Antibody substitutions against a zinc-binding PAAR domain

The site posed a mixed chemical problem: histidines, which can both pack and hydrogen-bond, lay among aliphatic side chains, cysteines and scattered charges. It belonged to a zinc-binding Pro-Ala-Ala-Arg (PAAR) domain protein from Pseudomonadota, involved in type VI secretion. All structures and binding changes described here were computed, not measured.

Target sequence: MSKPLIIVGDSHSHGGNVLNSSADMDIGGKLVACEGDEALCHVHGLTKIGAATSNITCGGRRVACDGDRLACGAVLKASQDAVDCF

Starting antibody Fv: VH: EVQLVQSGAEVKKPGASVKVSCKASGYTFTHRAIHWVRQAPGQGLEWIGGILALGDVAKYRQKFQGRVTMTADTSTSTVYMELSSLRSEDTAVYYCARLRMRYSYGSGGENEEVWGQGTLVTVSS VL: DVQVTQSPSSLSASVGDRVTITCRSSQSLDYGDYGEGLSWYLHKPGKAPQLLIYEGSNRASGVPDRFSGSGSGTDFTLTISSLQPEDFATYYCMQDLDLPLTFGQGTKVEIK

Modelled complex:
């Protein structure tokens, strides 16, 4: 089952969003998010995308997908469905 | 080294407001959320809400929406919780807390959970 | 909202007893690689709540080995293997899967 990629601005289960990305790849003008990219968590504070599960890399870091986790445990939610990862 | 120090006990009449402070030290104040939890006599722990200065975010439990306001002063690293239209059932000990968080670049570095000492608010007629 | 319910509401025990407290969540608290979105606290009158167990099963720093957390999904257990005099207190589970943060109603552990 394929999973959509995460982009900057996508939300997560703790409330808050992915803040920025070091990637140079975008979907519709929004950068894709990778492991280690910063996120804001309304429960915990400033956190990061944890280990991503996709086989896609950008700049040597894995691209995050719907269902991947932040370091604080939150579950990422993709806002777009045009581009998937496996 | 990380501390949350709360303001002193308050005695209020029904209908008044109370503003409890929570001064943080030992960490980057703006980057971690502060939560407020209370315990009324004979009752369990109850989350009131939380505030994160980074991003200017405050979230409240629905039953307190409209009566509670949380603010942060970054120049003093202090969070305030103001509860208005006080009732006798608001008599409780109020705690601020910074929840545990884990950083996961394989290092295992952790920020321990920290609680303030508690502030007794008594509402009596 | 995610609800958590504890059982029992109270219990009486003696020093040395094994004590088991359960917590049931209205929805799965599974956090995958980060364990479970469930914590256990100890609370005594006049003191701040003390974190005992985080992420379902991990002991917080300085918490004695007699405290252990187990379970997954919706069903969780706090176990005190040999109750000590300082363990008479009220215990709470809390979920942090989603806001609002919610606590169980508490379990008071009293001396027999």

The prefixes H: and L: mark the antibody's heavy and light chains, and unprefixed residues belong to the target. Numbering is sequential along each chain. Each step was compared with the working design, the best up to that point.

Asparagine in place of H:Arg32, with serine in place of L:Leu101, probably impaired binding, by the prediction. The CDR-H1 arginine had hydrogen-bonded to the His44 backbone, while the CDR-L3 leucine had grazed Val43. The variant could not be placed reliably on the target, so its contacts were unknown, and the starting design stood.

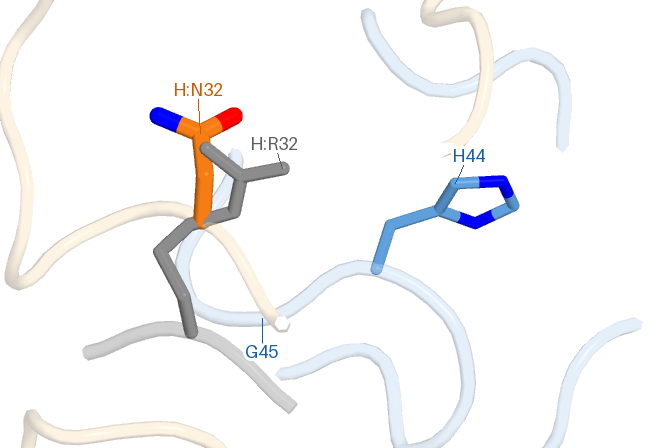
Asparagine (orange) in place of H:Arg32 (gray), with target residues His44 and Gly45 (blue). The close-ups each come from a single predicted structure, whose polar contacts are dashed; the description keeps to bonds found in a majority of the models.

What valine in place of H:Ala33 and glutamate in place of L:Tyr31 did to predicted binding was improve it. Valine kept alanine's backbone hydrogen bond and packing with His44, and also reached His42 and Val43. In CDR-L1, glutamate preserved tyrosine's contacts with His14, Arg69 and Gly73. Fuller packing was a plausible cause, though neither substitution was isolated. Both were carried forward.

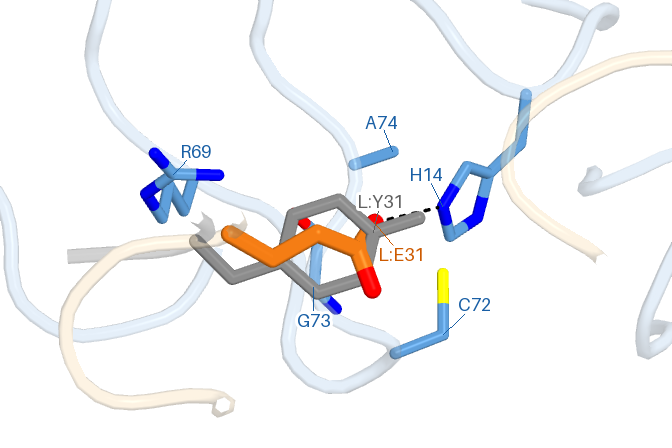
Glutamate in place of L:Tyr31, with His14, Arg69 and Gly73.

Here aspartate in place of H:His31 raised predicted binding, and it joined the working design. Both residues packed against Leu46 and shared a backbone hydrogen bond with it, while elsewhere H:Tyr105 lost its packing with Glu38. These contacts did not explain the gain.

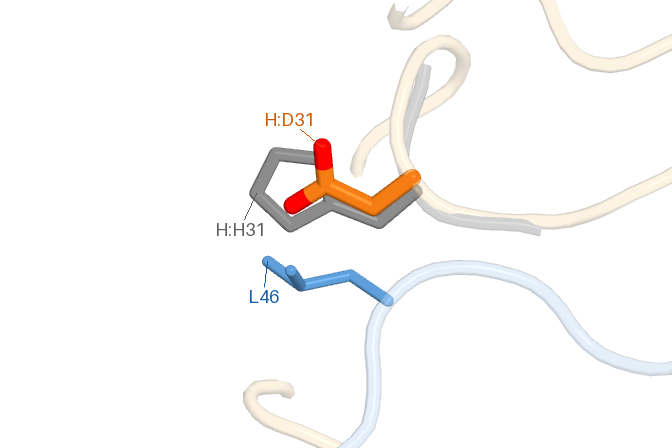
Aspartate in place of H:His31, beside Leu46.

With lysine in place of L:Tyr34, the modelled grip was looser than before. The CDR-L1 tyrosine had lain across Arg69, Ala71 and Gly73, whereas lysine reached only Gly73. A broad ring likely covered this patch better than a flexible chain bringing positive charge near Arg69. Tyrosine stayed.

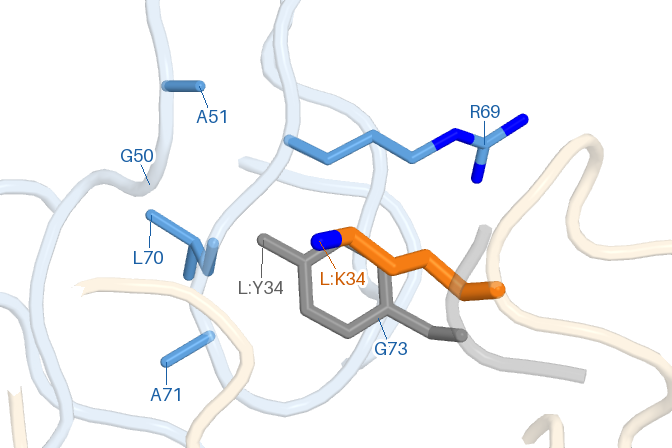
Lysine in place of L:Tyr34, with Arg69, Ala71 and Gly73.

Glycine in place of H:Tyr105, with tyrosine in place of L:Glu31, pushed predicted binding sharply downward. The CDR-H3 tyrosine had skimmed Leu46, Thr47 and Lys48, and the glutamate had hydrogen-bonded to His14. No dependable model of the complex emerged, leaving the cause unresolved, and both were dropped.

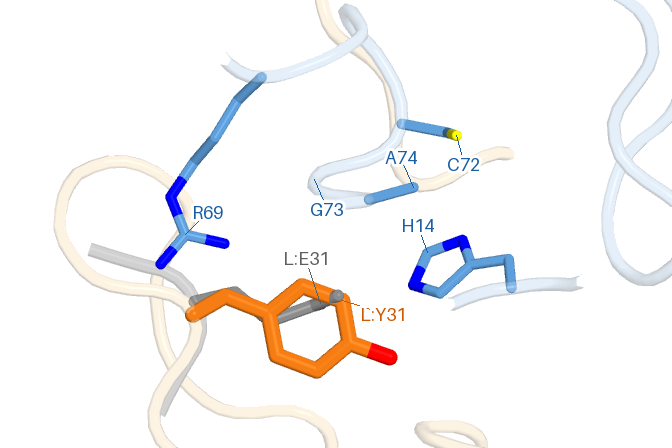
Tyrosine in place of L:Glu31, laid onto the earlier design's pose, with His14, Arg69 and Gly73.

Tryptophan in place of H:Asp31, with glutamine in place of L:Leu97, was predicted to impair binding. Tryptophan kept the Leu46 contacts, and the CDR-L3 position remained at the fringe of Ser13 and His14. However, H:Val33 lost its backbone bond to His44, which may have contributed. Neither was kept.

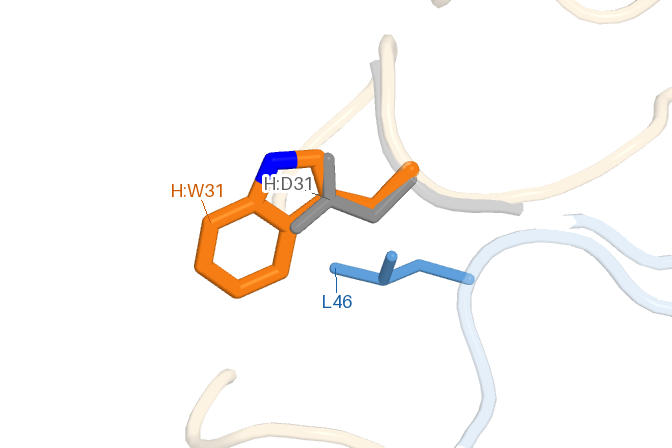
Tryptophan in place of H:Asp31, beside Leu46.

The effect of glutamine in place of H:Val57 was to reduce computed binding greatly. Valine had rested against His42, but glutamine only brushed it and Leu40, and H:Leu54 came away from Leu40 and Leu46. The compact, nonpolar valine seemed to help seat CDR-H2, and it was retained.

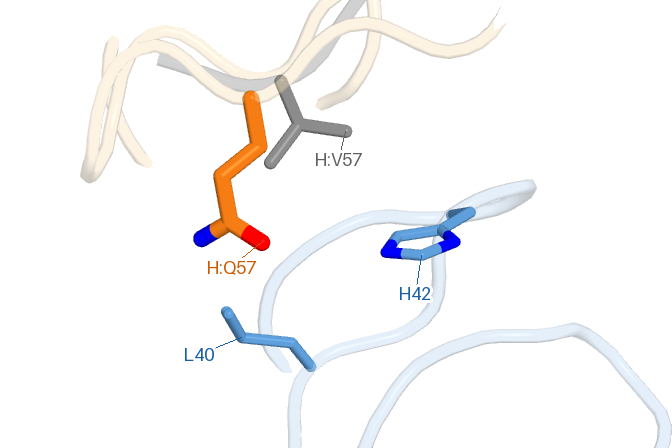
Glutamine in place of H:Val57, with Leu40 and His42.

Here aspartate in place of H:Gly55, with glutamate in place of L:Asp98, raised predicted binding. Glycine had made no lasting contact, whereas aspartate packed against Leu40 and hydrogen-bonded to His42, plausibly as an acceptor. H:Val33 and H:Leu52 also gained packing with His42. The CDR-L3 glutamate merely grazed Ser13, so the contacts pointed toward CDR-H2 without proving it responsible. Both entered the working design.

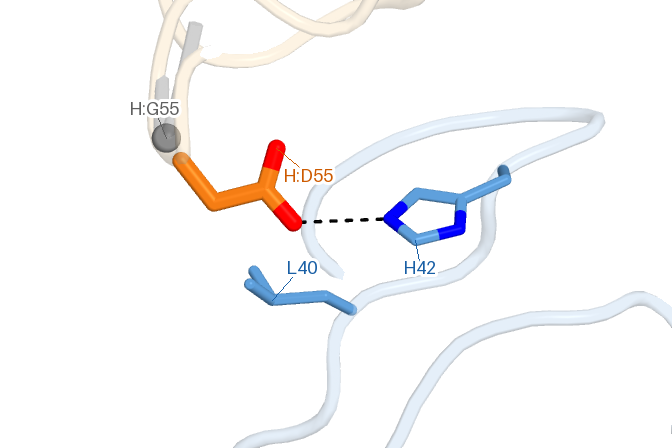
Aspartate in place of H:Gly55, with Leu40 and His42.

With tryptophan in place of H:Asp31 and histidine in place of L:Glu31, the expected grip was looser. Tryptophan again preserved the Leu46 contacts. Histidine kept the His14 bond and added backbone-mediated bonds with Arg69 and Gly73, while H:Tyr105 lost its bond to Glu38. Extra hydrogen bonds evidently guaranteed nothing, and the pair was discarded.

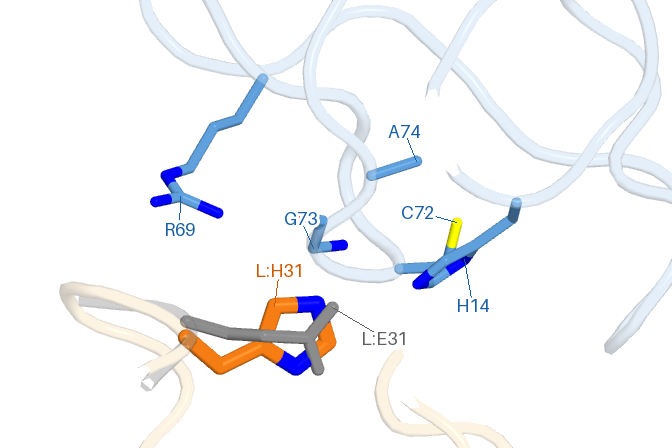
Histidine in place of L:Glu31, with His14, Arg69 and Gly73.

Proline in place of H:Ser104 and aspartate in place of H:Glu110 moved predicted binding basically nowhere. Neither CDR-H3 position held the target before or after, and packing against Lys48 simply passed from H:Tyr103 to H:Tyr105. The working design was unchanged.

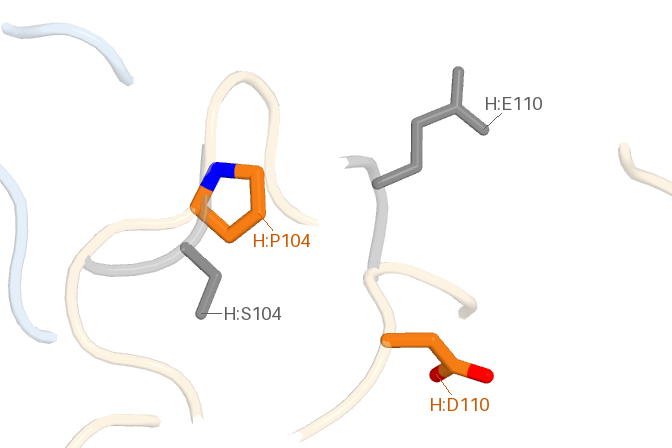
Proline in place of H:Ser104 and aspartate in place of H:Glu110, with no target residue close enough to draw.

Alanine in place of H:Val33, with tyrosine in place of L:Glu31, was predicted to impair binding. Alanine kept hold of His44 but gave up His42 and Val43, and L:Leu99 also lost His42. Tyrosine matched glutamate's contacts. This reversal supported keeping the earlier pair, again without separating its members.

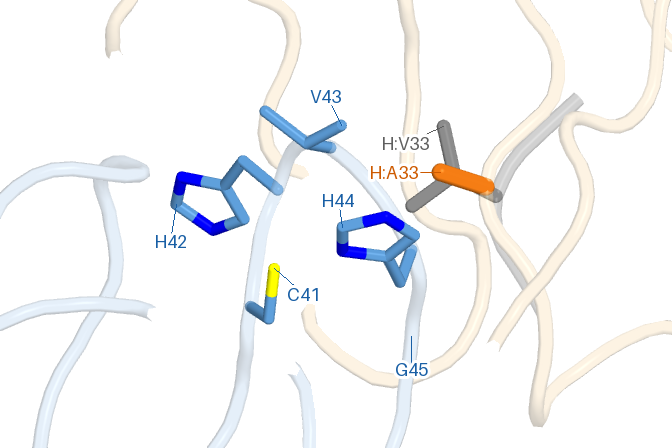
Alanine in place of H:Val33, with His42, Val43 and His44.

What aspartate in place of H:Met101 did to modelled binding was reduce it. The CDR-H3 methionine had packed against His44 and Thr47. Aspartate made no stable contact, and H:Val33 lost both its bond and its packing with His44. A short, charged group apparently could not replace methionine's nonpolar reach, so methionine stayed.

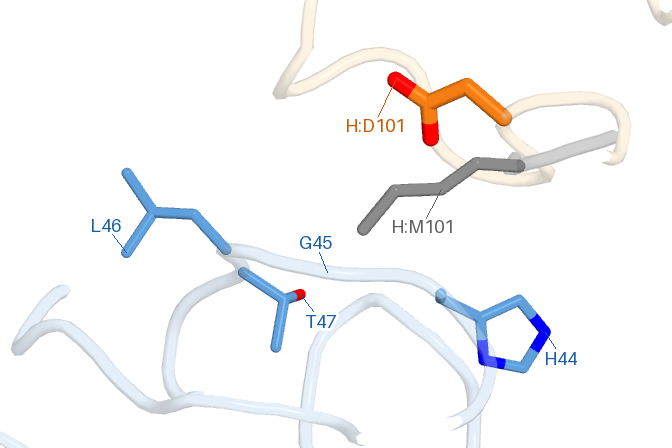
Aspartate in place of H:Met101, with His44 through Thr47.

Here aspartate in place of H:Met101, combined with glycine in place of L:Tyr34, lowered predicted binding. Aspartate scarcely reached His44, whose bond with H:Val33 disappeared again. Glycine gave up Arg69 and Ala71 and only brushed Gly73. Since aspartate had been unfavorable alone, glycine's share was uncertain. Neither was adopted.

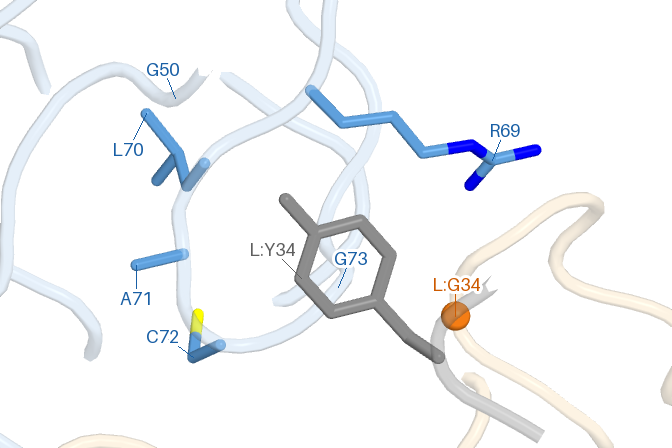
Glycine in place of L:Tyr34, with Arg69, Ala71 and Gly73.

With alanine in place of H:Gly109, the computed grip was about as tight as before. Neither residue made a persistent contact, so the added methyl group presumably lay outside the interface. Glycine remained.

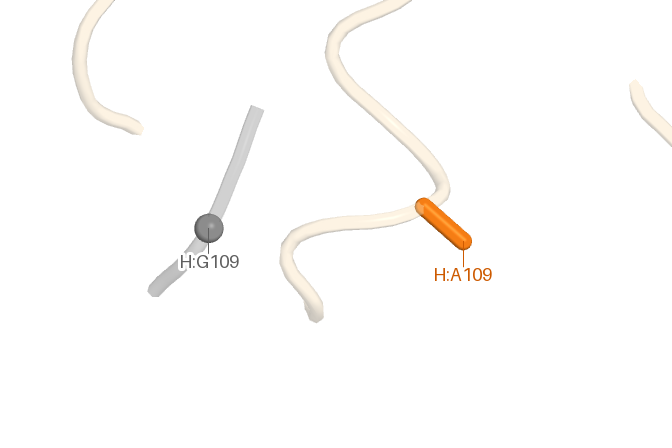
Alanine in place of H:Gly109, with the old binder laid onto the new pose and no target residue close enough to draw.

Glycine in place of H:Arg102, with tyrosine in place of L:Glu31, pushed predicted binding downward. Arginine and glycine both made only glancing contact around Ala71. Tyrosine kept the His14 bond but packed against Arg69 instead of Gly73, and H:Tyr105 left Glu38 for Thr47 and Ala71. Either shift could have mattered, and both substitutions were dropped.

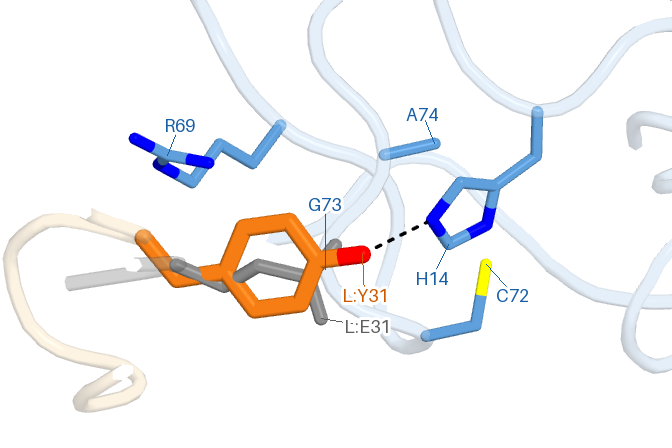
Tyrosine in place of L:Glu31, with His14, Arg69 and Gly73.

Glycine in place of H:Val33 was predicted to impair binding severely. The backbone bond to His44 survived, but the residue's packing against His42, Val43 and His44 vanished. Made alone, this substitution suggested that valine's side chain mattered, through packing and perhaps by restraining the loop. Valine stayed.

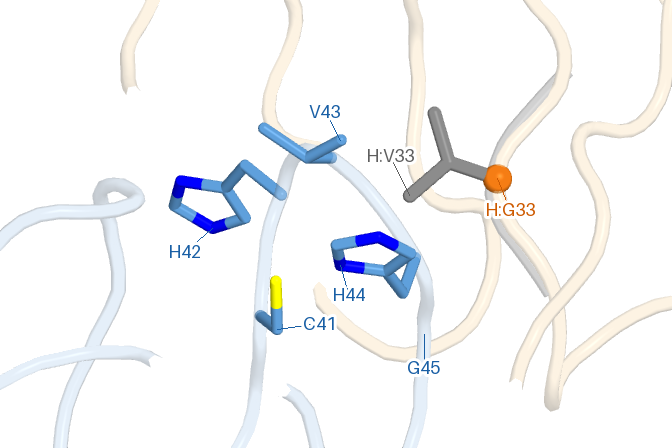
Glycine in place of H:Val33, with His42, Val43 and His44.

The best design overall carried H:Asp31, H:Val33, H:Asp55, L:Glu31 and L:Glu98. It was predicted to bind far better than the start, with a confidently modelled interface.

Final sequence: VH: EVQLVQSGAEVKKPGASVKVSCKASGYTFTDRVIHWVRQAPGQGLEWIGGILALDDVAKYRQKFQGRVTMTADTSTSTVYMELSSLRSEDTAVYYCARLRMRYSYGSGGENEEVWGQGTLVTVSS VL: DVQVTQSPSSLSASVGDRVTITCRSSQSLDEGDYGEGLSWYLHKPGKAPQLLIYEGSNRASGVPDRFSGSGSGTDFTLTISSLQPEDFATYYCMQDLELPLTFGQGTKVEIK

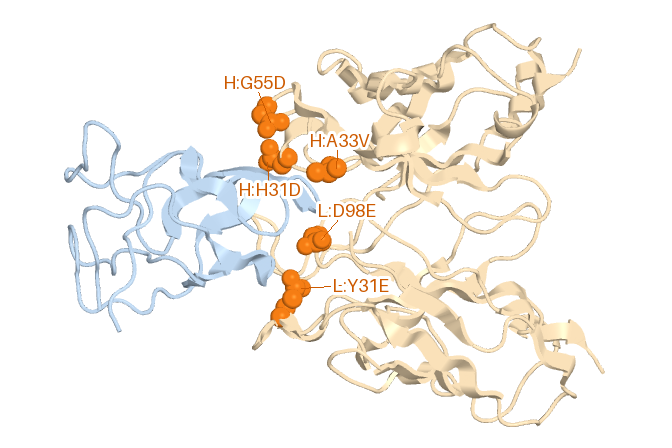
The final complex, with the target pale blue, the antibody pale orange and side chains that differ from the start as orange spheres.

The predictions favored a binder that combined backbone hydrogen bonds to His44 and Leu46 with close nonpolar packing along His42 to His44. The clearest preferences were compact, branched valines at H:33 and H:57, a long nonpolar methionine at H:101, and an aromatic ring at L:34 over Arg69, Ala71 and Gly73. Aspartate was favored over histidine at H:31, for unclear reasons. H:Asp55 and L:Glu31 offered acidic partners to His42 and His14, but, like L:Glu98, were supported only in combination.

The predictions argued against removing the side chain at H:33, placing a longer polar one at H:57, or putting aspartate at H:101 or lysine at L:34. Tryptophan at H:31 and replacements of L:Glu31 also fared poorly, though always alongside other substitutions. Changes at H:104, H:109 and H:110, which made no stable contact, offered essentially nothing.